# Editing a nanobody against a VOC domain-containing protein

The target, a VOC domain-containing protein: MNRPIHFEIPAEKPERAMRFYEKVFGWKFERWGGPMEYWTINTGTSEPGINGGLMTRRDPAQPCVNTMDVADLDATVGIVEGAGGQCVVPKMPIPGIGWLAYFKDTEGHIFGAMQADPAAK

The starting nanobody, numbered sequentially: QVQLVETGGGLVQAGGSLRLSCAASGRTFSIKVMAWFRQAPGTEREFVALIWRDGSTYYADSVKGRFVISRDNDKNMAYLQMNSLKSEDTAIYYCGASEYLLNGHGWHENPYSYWGQGTQVTVSS

Here is the predicted structure of the unmutated complex.
């Protein structure tokens, strides 16, 4: 809870990046459905670690993004804003998975927070 | 701040065509994605099409092959060419813009921070 559970890497040439990470770390990639060119990243199953995502980079400034799990995303929005951050994408459903929002921290970096909820739609 | 103004709506007969325009002004350098959504009475706002700054596009299944989104980055314009119009295309069409390249663009309105006032499209039989 309140820990990074997902990381996202933008890539100019996704297949090149996927081959690089498969060779270097043995990561496995699966295309995720949807409008974005997005692949899930499985970094392992038996040791401590986190899984991630890779998407096409469409702008040089497109950020790598860490996403934290949270128990109550509505409460998290208030805490972030009270601490000097900003909610930049309000809470939205990821169907069958949970609720997601994106924020800026006090340094201007984008991060995400997700509340797991299999009933989200 | 970014302001969006849609034009080009109107009344058209089924099978006809219409072209919508969306003019962006203000801090337009920050816009990464432009999109069209639509809303018929009694329904939720529905995704129609998006275009990223690099010219790549994505379409809702209901309009694929009939609608074409385009943009002119120099003029800060987005366009929606609507062909083979059907009565179910009747709606208020909204232009949206996002300064972020994050998840949700092709299925949800929340990634879009700026919206126009909408333009009515009415398709008569």
């Amino acid at each position: 809870m309140n820990r990074p559970i997902h990381f996202e890497i933008p890539a100019e040439k996704p297949e090149r990046a996927m081959r690089f990470y498969e060779k270097v770390f043995g990561w496995k990639f699966e295309r995720w459905g949807g409008p974005m060119e997005y692949w899930t990243i499985n970094t392992g199953t038996s040791e401590p670690g986190i899984n991630g995502g890779l998407m096409t980079r469409r702008d040089p400034a497109q950020p790598c993004v860490n996403t934290m799990d949270v128990a109550d995303l509505d409460a998290t929005v208030g805490i972030v804003e009270g601490a000097g951050g900003q909610c930049v994408v309000p809470k939205m459903p990821i169907p069958g998975i949970g609720w997601l929002a994106y924020f800026k921290d006090t340094e201007g970096h984008i991060f995400g927070a997700m509340q797991a909820d299999p009933a989200a739609k | 701040q970014v302001q969006l103004v849609e034009t080009g709506g109107g009344l058209v007969q089924a099978g006809g065509s219409l072209r919508l325009s969306c003019a962006a002004s203000g801090r337009t350098f920050s816009i990464k994605v432009m999109a069209w959504f639509r809303q018929a009475p009694g329904t939720e706002r529905e995704f129609v099409a998006l275009i990223w700054r690099d010219g790549s596009t994505y379409y809702a299944d209901s309009v694929k092959g009939r609608f074409v989104i385009s943009r002119d980055n120099d003029k800060n314009m987005a366009y929606l060419q609507m062909n083979s119009l059907k009565s179910e295309d009747t709606a208020i069409y909204y232009c949206g813009a996002s300064e972020y390249l994050l998840n949700g663009h092709g299925w949800h309105e929340n990634p879009y921070s700026y919206w126009g006032q909408g333009t009515q499209v009415t398709v008569s039989s």

All structures and binding changes here were computed, not measured.

## Trial 1: G104P, P111Q

Predicted binding improved with G104P and P111Q, and both were carried forward. In CDR3, glycine had only grazed target M92, whereas proline packed against target M36 and Y38 and may have stiffened the loop. Q111 largely gave up the old proline's packing on target V89 and M92, so P104 looked the likelier contributor.

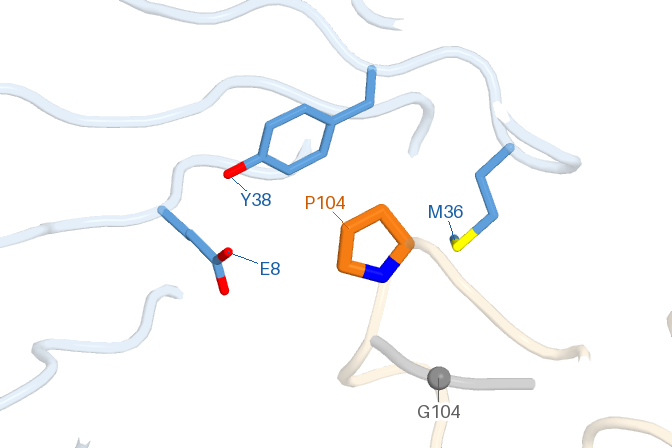
G104P near target M36 and Y38, with the old side chain gray, the new one orange and target residues blue. Here and below, any dashes link polar atoms that lie close in one sampled model; the description keeps to bonds found in a majority of the models.

## Trial 2: Y58M, P104A, H105D

All told, the Y58M, P104A, H105D variant was predicted to bind more weakly than the incumbent. Binder M58 kept target P35 and added M36, but A104 lost target Y38 and D105 lost target W32. Smaller or charged side chains probably suited those greasy surfaces poorly.

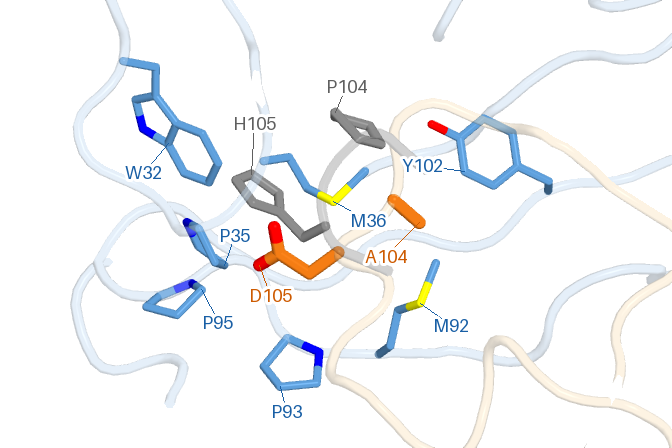
P104A and H105D with target W32, M36 and M92.

## Trial 3: W52Y, N103G, H105Y

Modelled binding rose after W52Y, N103G and H105Y, making this the incumbent. Y105 left target W32 for a patch formed by target M92, I94, L100 and Y102, a good match for an aromatic ring. G103 gave up packing on M92, perhaps making room. In CDR2, Y52 kept target M36 and R58 but lost P35.

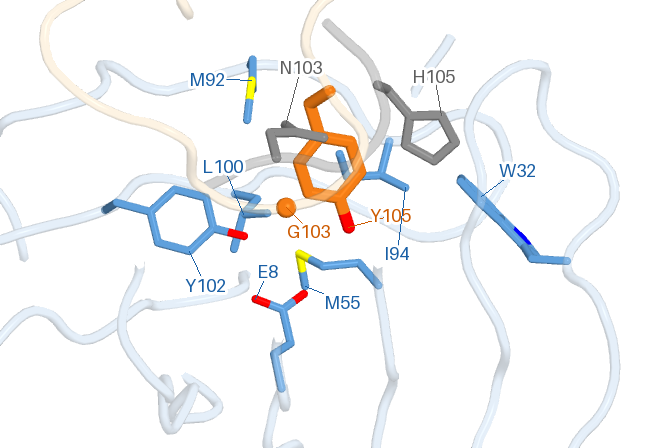
H105Y and N103G among target M92, I94, L100 and Y102.

## Trial 4: L101H, Y105F, W107Y

With L101H, Y105F and W107Y, predicted engagement stayed about level, so the incumbent stood. H101 added a hydrogen bond to target Q62, and Y107 traded target P95 for P35 and M36. F105 lost target Y102 but held the rest of the patch, suggesting that the ring mattered more than the hydroxyl.

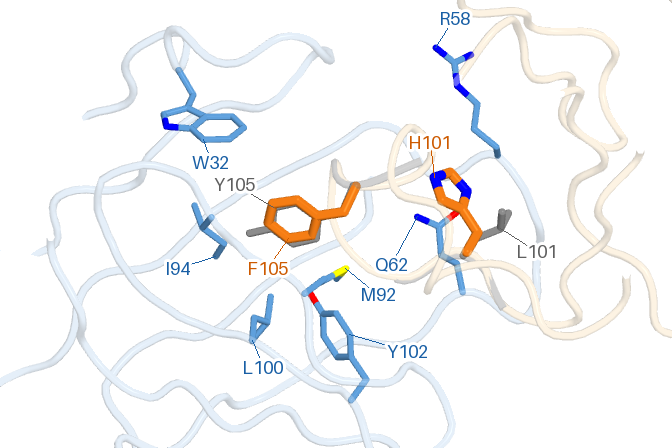
Y105F and L101H with target Q62, M92, I94 and L100.

## Trial 5: Y52W, N110G

Y52W and N110G weakened predicted binding. W52 touched the same target residues as tyrosine, M36 and R58. The visible loss was at binder position 110, where glycine gave up asparagine's packing on target P90 and its hydrogen bond to the target K91 backbone.

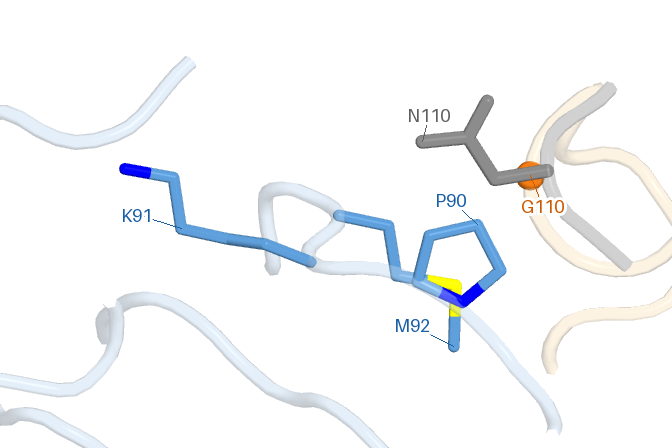
N110G beside target P90 and K91.

## Trial 6: L102F, Y105F

Once L102F and Y105F were in, binding was expected to fall below the incumbent's. Binder F102 kept leucine's partners and added target V65 and V89, but binder K32 lost its salt bridge to target D59. Since Y105F had been tolerated in trial 4, I suspected the extra bulk at 102.

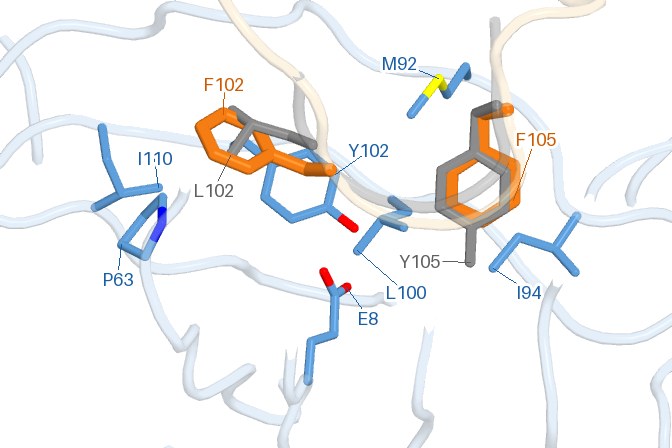
L102F and Y105F with target P63, M92, Y102 and I110.

## Trial 7: L102W, G103Y

L102W with G103Y was a large predicted regression. Binder W102 still packed on target P63, Y102 and I110. Y103 reached target M92 and L100 and hydrogen-bonded to the P93 backbone, while binder Y105 lost M92. The new ring apparently competed for a patch that was already filled.

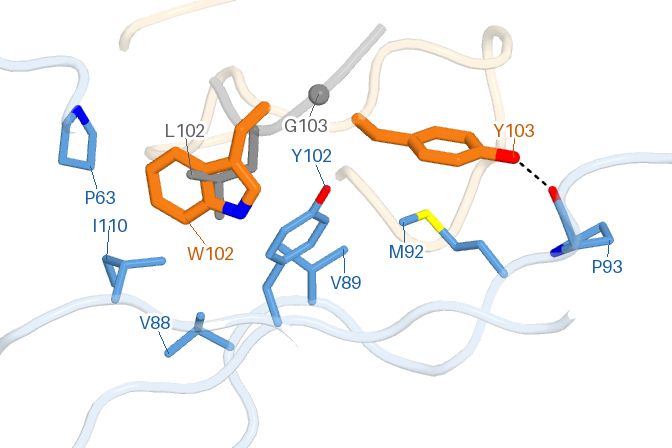
L102W and G103Y near target P63, M92, P93 and Y102.

## Trial 8: Y100H, L102F, G103F

Overall, the Y100H, L102F, G103F variant bound more weakly in the model. Binder H100 lost target I110, while binder F102 added target V88 and V89. F103 packed on target Y38, I94 and L100, and binder Y105 lost L100, again suggesting competition between neighboring rings.

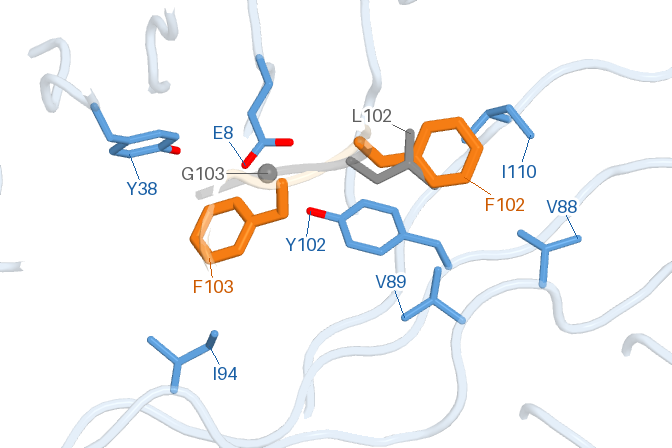
L102F and G103F with target Y38, V88, V89 and I94.

## Trial 9: Y58R, L101N, Y105S

Predicted binding after Y58R, L101N and Y105S dropped sharply. Serine kept only target M92 from the tyrosine's patch, plausibly a major cost, and N101 lost target R58. The binder's new R58 formed a salt bridge with target E37 but sat near the like charge of target R31.

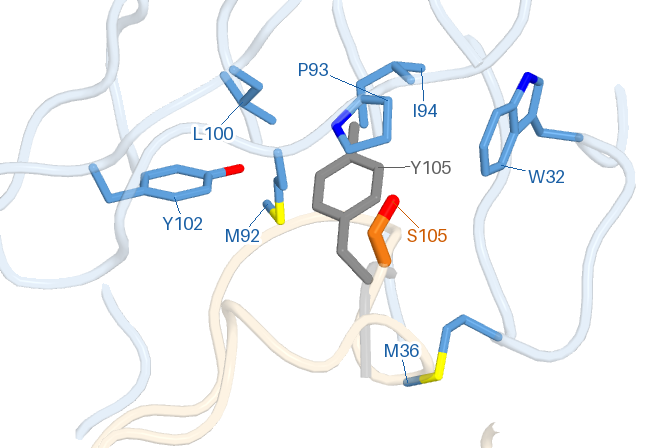
Y105S facing target M92, I94, L100 and Y102.

## Trial 10: G103N, P104G

With G103N and P104G, predicted engagement faded. Restoring these starting residues put N103 against target Y102, but removed proline's packing on target W32 and Y38, and probably loosened the loop.

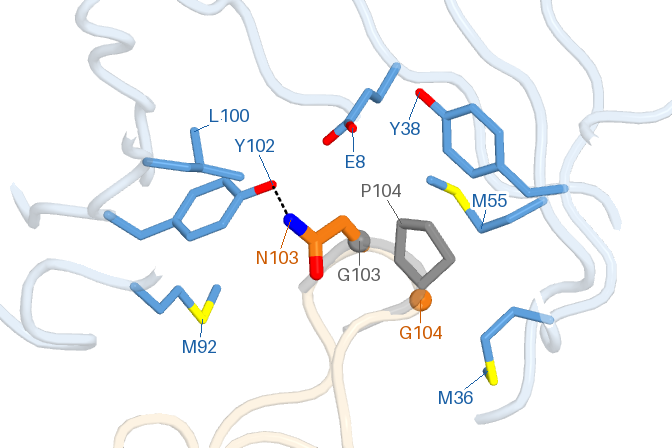
G103N and P104G near target M36, Y38 and Y102.

## Trial 11: S56G, Y58D

S56G and Y58D left predicted binding about as it was, and neither was kept. Glycine lost serine's hydrogen bond to target R58, and aspartate barely reached target P35 and M36. Binder D54 gained a salt bridge to target R58, which may have compensated.

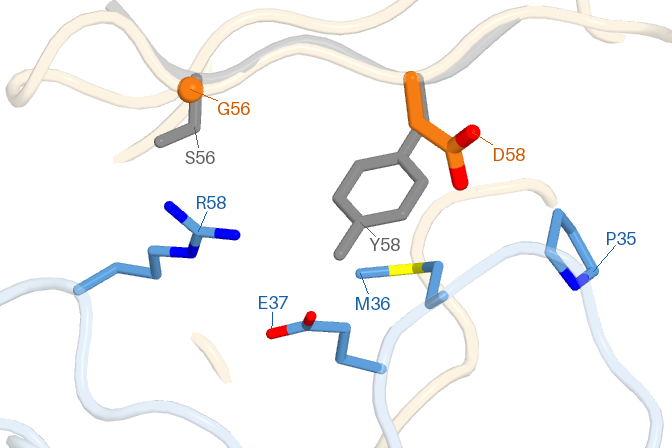
Y58D and S56G beside target P35, M36 and R58.

## Trial 12: G103S, G106S, N110R

Given G103S, G106S and N110R, binding was expected to decrease steeply. S103 packed on target Y102, S106 on target M36, and R110 kept the hydrogen bond to the target K91 backbone. Those contacts did not explain the drop. Replacing the glycines may have strained the loop, as binder Y105 lost target L100.

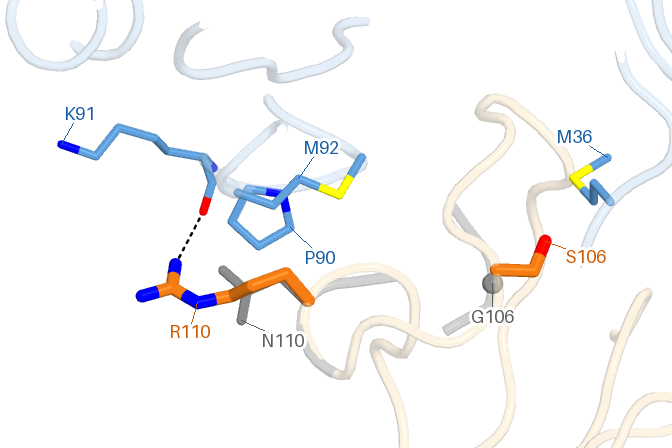
N110R and G106S with target M36, P90 and K91.

## Trial 13: S56R, Y58F, N110S

The S56R, Y58F, N110S variant was a predicted step back. R56 paired with target E37 but brought positive charge close to target R58, and binder F58 lost target P35. S110 preserved the hydrogen bond to the target K91 backbone, so repulsion was one plausible cause.

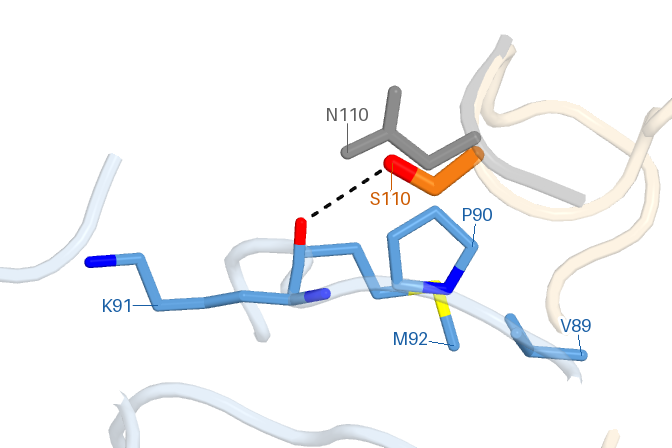
N110S beside target P90, K91 and M92.

## Trial 14: L50Y, Y58R, P104V

Taken together, L50Y, Y58R and P104V gave far weaker predicted binding. Y50 held target M36 as leucine had, but binder Y52 lost it, and the binder's R58 landed near the target's own R58. V104 kept target W32 and Y38, so charge repulsion or the loss of proline's rigidity may have been responsible.

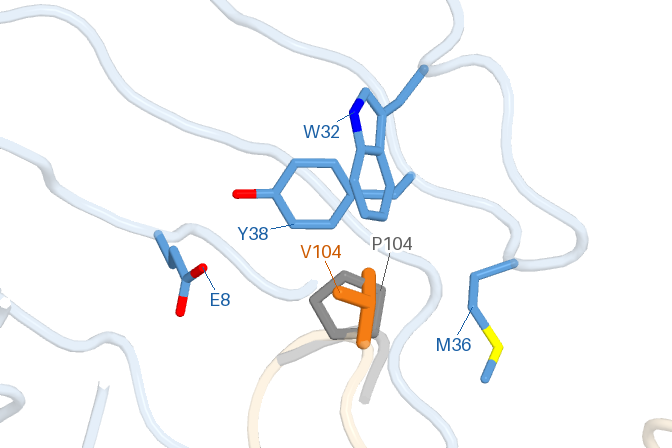
P104V against target W32, M36 and Y38.

## Trial 15: D54L, P104I, S113I

Computed binding after D54L, P104I and S113I was greatly reduced. Binder I104 kept target W32 and Y38, while L54 and I113 only brushed the target, so the direct contacts explained little. Leucine did remove an acid near target R58, and binder R53 replaced K32 in the salt bridge to target D59.

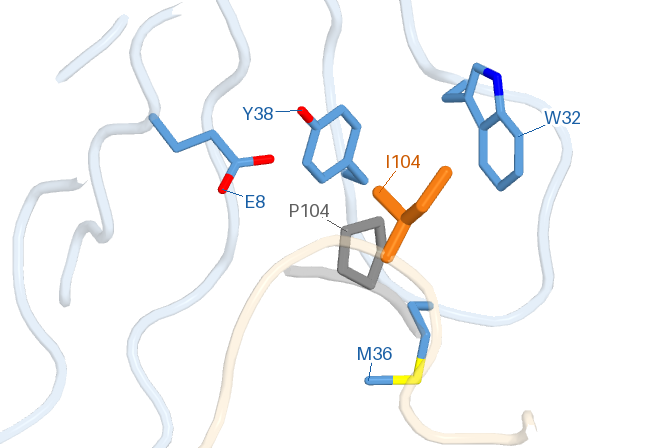
P104I against target W32 and Y38.

## Trial 16: S56E, Y58F, Y100H

Under S56E, Y58F and Y100H, predicted engagement remained roughly steady, and the incumbent stayed. E56 packed on target R58 in place of serine's hydrogen bond, and binder F58 kept target P35 and M36. Binder H100 lost target I110, perhaps offset by a salt bridge from binder D54 to target R58.

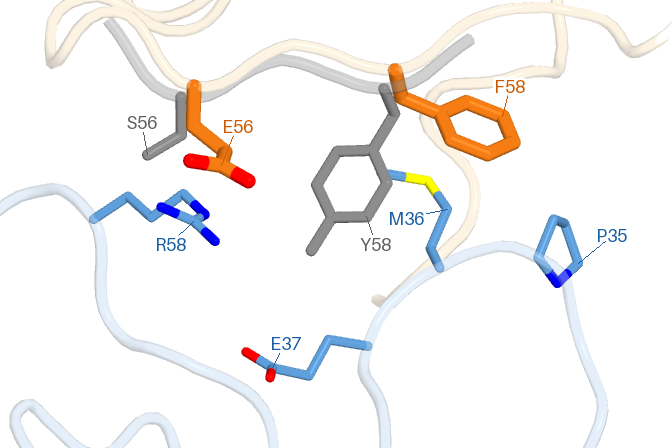
Y58F and S56E near target P35, M36 and R58.

## Trial 17: S56G, L101I, S113A

S56G, L101I and S113A strengthened predicted binding, and all were kept. I101 packed on target R58 and Q62 as leucine had, and A113 made no lasting contact. G56 again lost the hydrogen bond to target R58 as binder D54 gained its salt bridge. That exchange had brought no net gain in trial 11, so the contacts left the improvement unexplained.

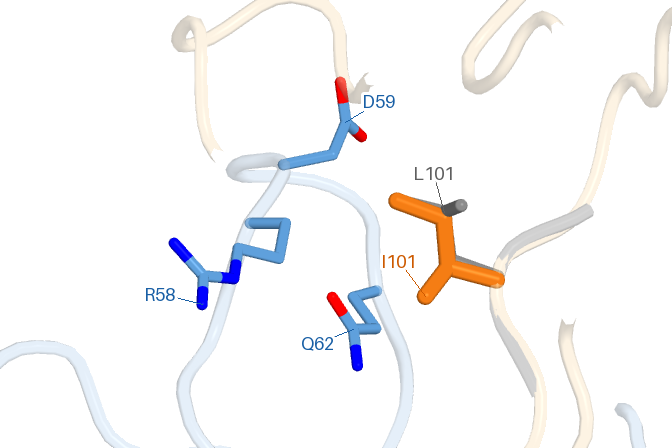
L101I beside target R58, D59 and Q62.

## What this target wants

Trial 17 gave the best design, predicted to bind far better than the start, with a confidently modelled interface. It carried W52Y, S56G, L101I, N103G, G104P, H105Y, P111Q and S113A.

Final sequence: QVQLVETGGGLVQAGGSLRLSCAASGRTFSIKVMAWFRQAPGTEREFVALIYRDGGTYYADSVKGRFVISRDNDKNMAYLQMNSLKSEDTAIYYCGASEYILGPYGWHENQYAYWGQGTQVTVSS

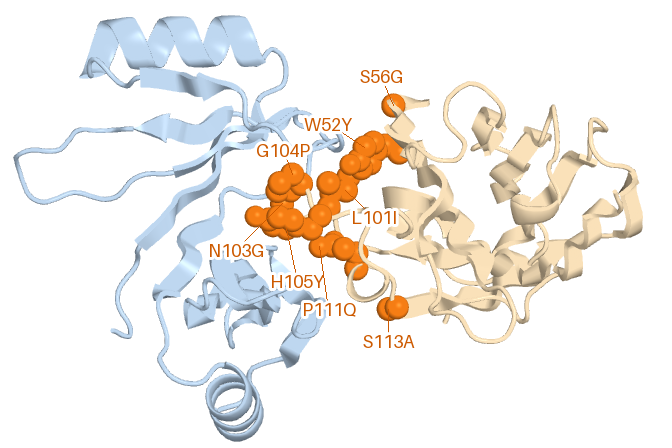
The final complex, with the target pale blue, the binder pale orange and changed side chains as orange spheres.

Because edits always came in groups, preferences at single positions are inferences. The predictions favored a CDR3 with an aromatic at 105 on target M92, I94 and L100, proline at 104 against target W32 and Y38, and glycines at 103 and 106. They also favored leucine at binder 102 against target P63, Y102 and I110, isoleucine at 101 on target R58 and Q62, and asparagine at 110 bonding to the target K91 backbone.

Around this core, binder Y100, W107, H108 and Q111 added packing, while binder K32 and D54 paired with target D59 and R58. Binder positions 56 and 58 tolerated several neutral or acidic residues. The predictions argued against arginine at either, against rings at binder 102 or 103, and against small or charged residues at 105.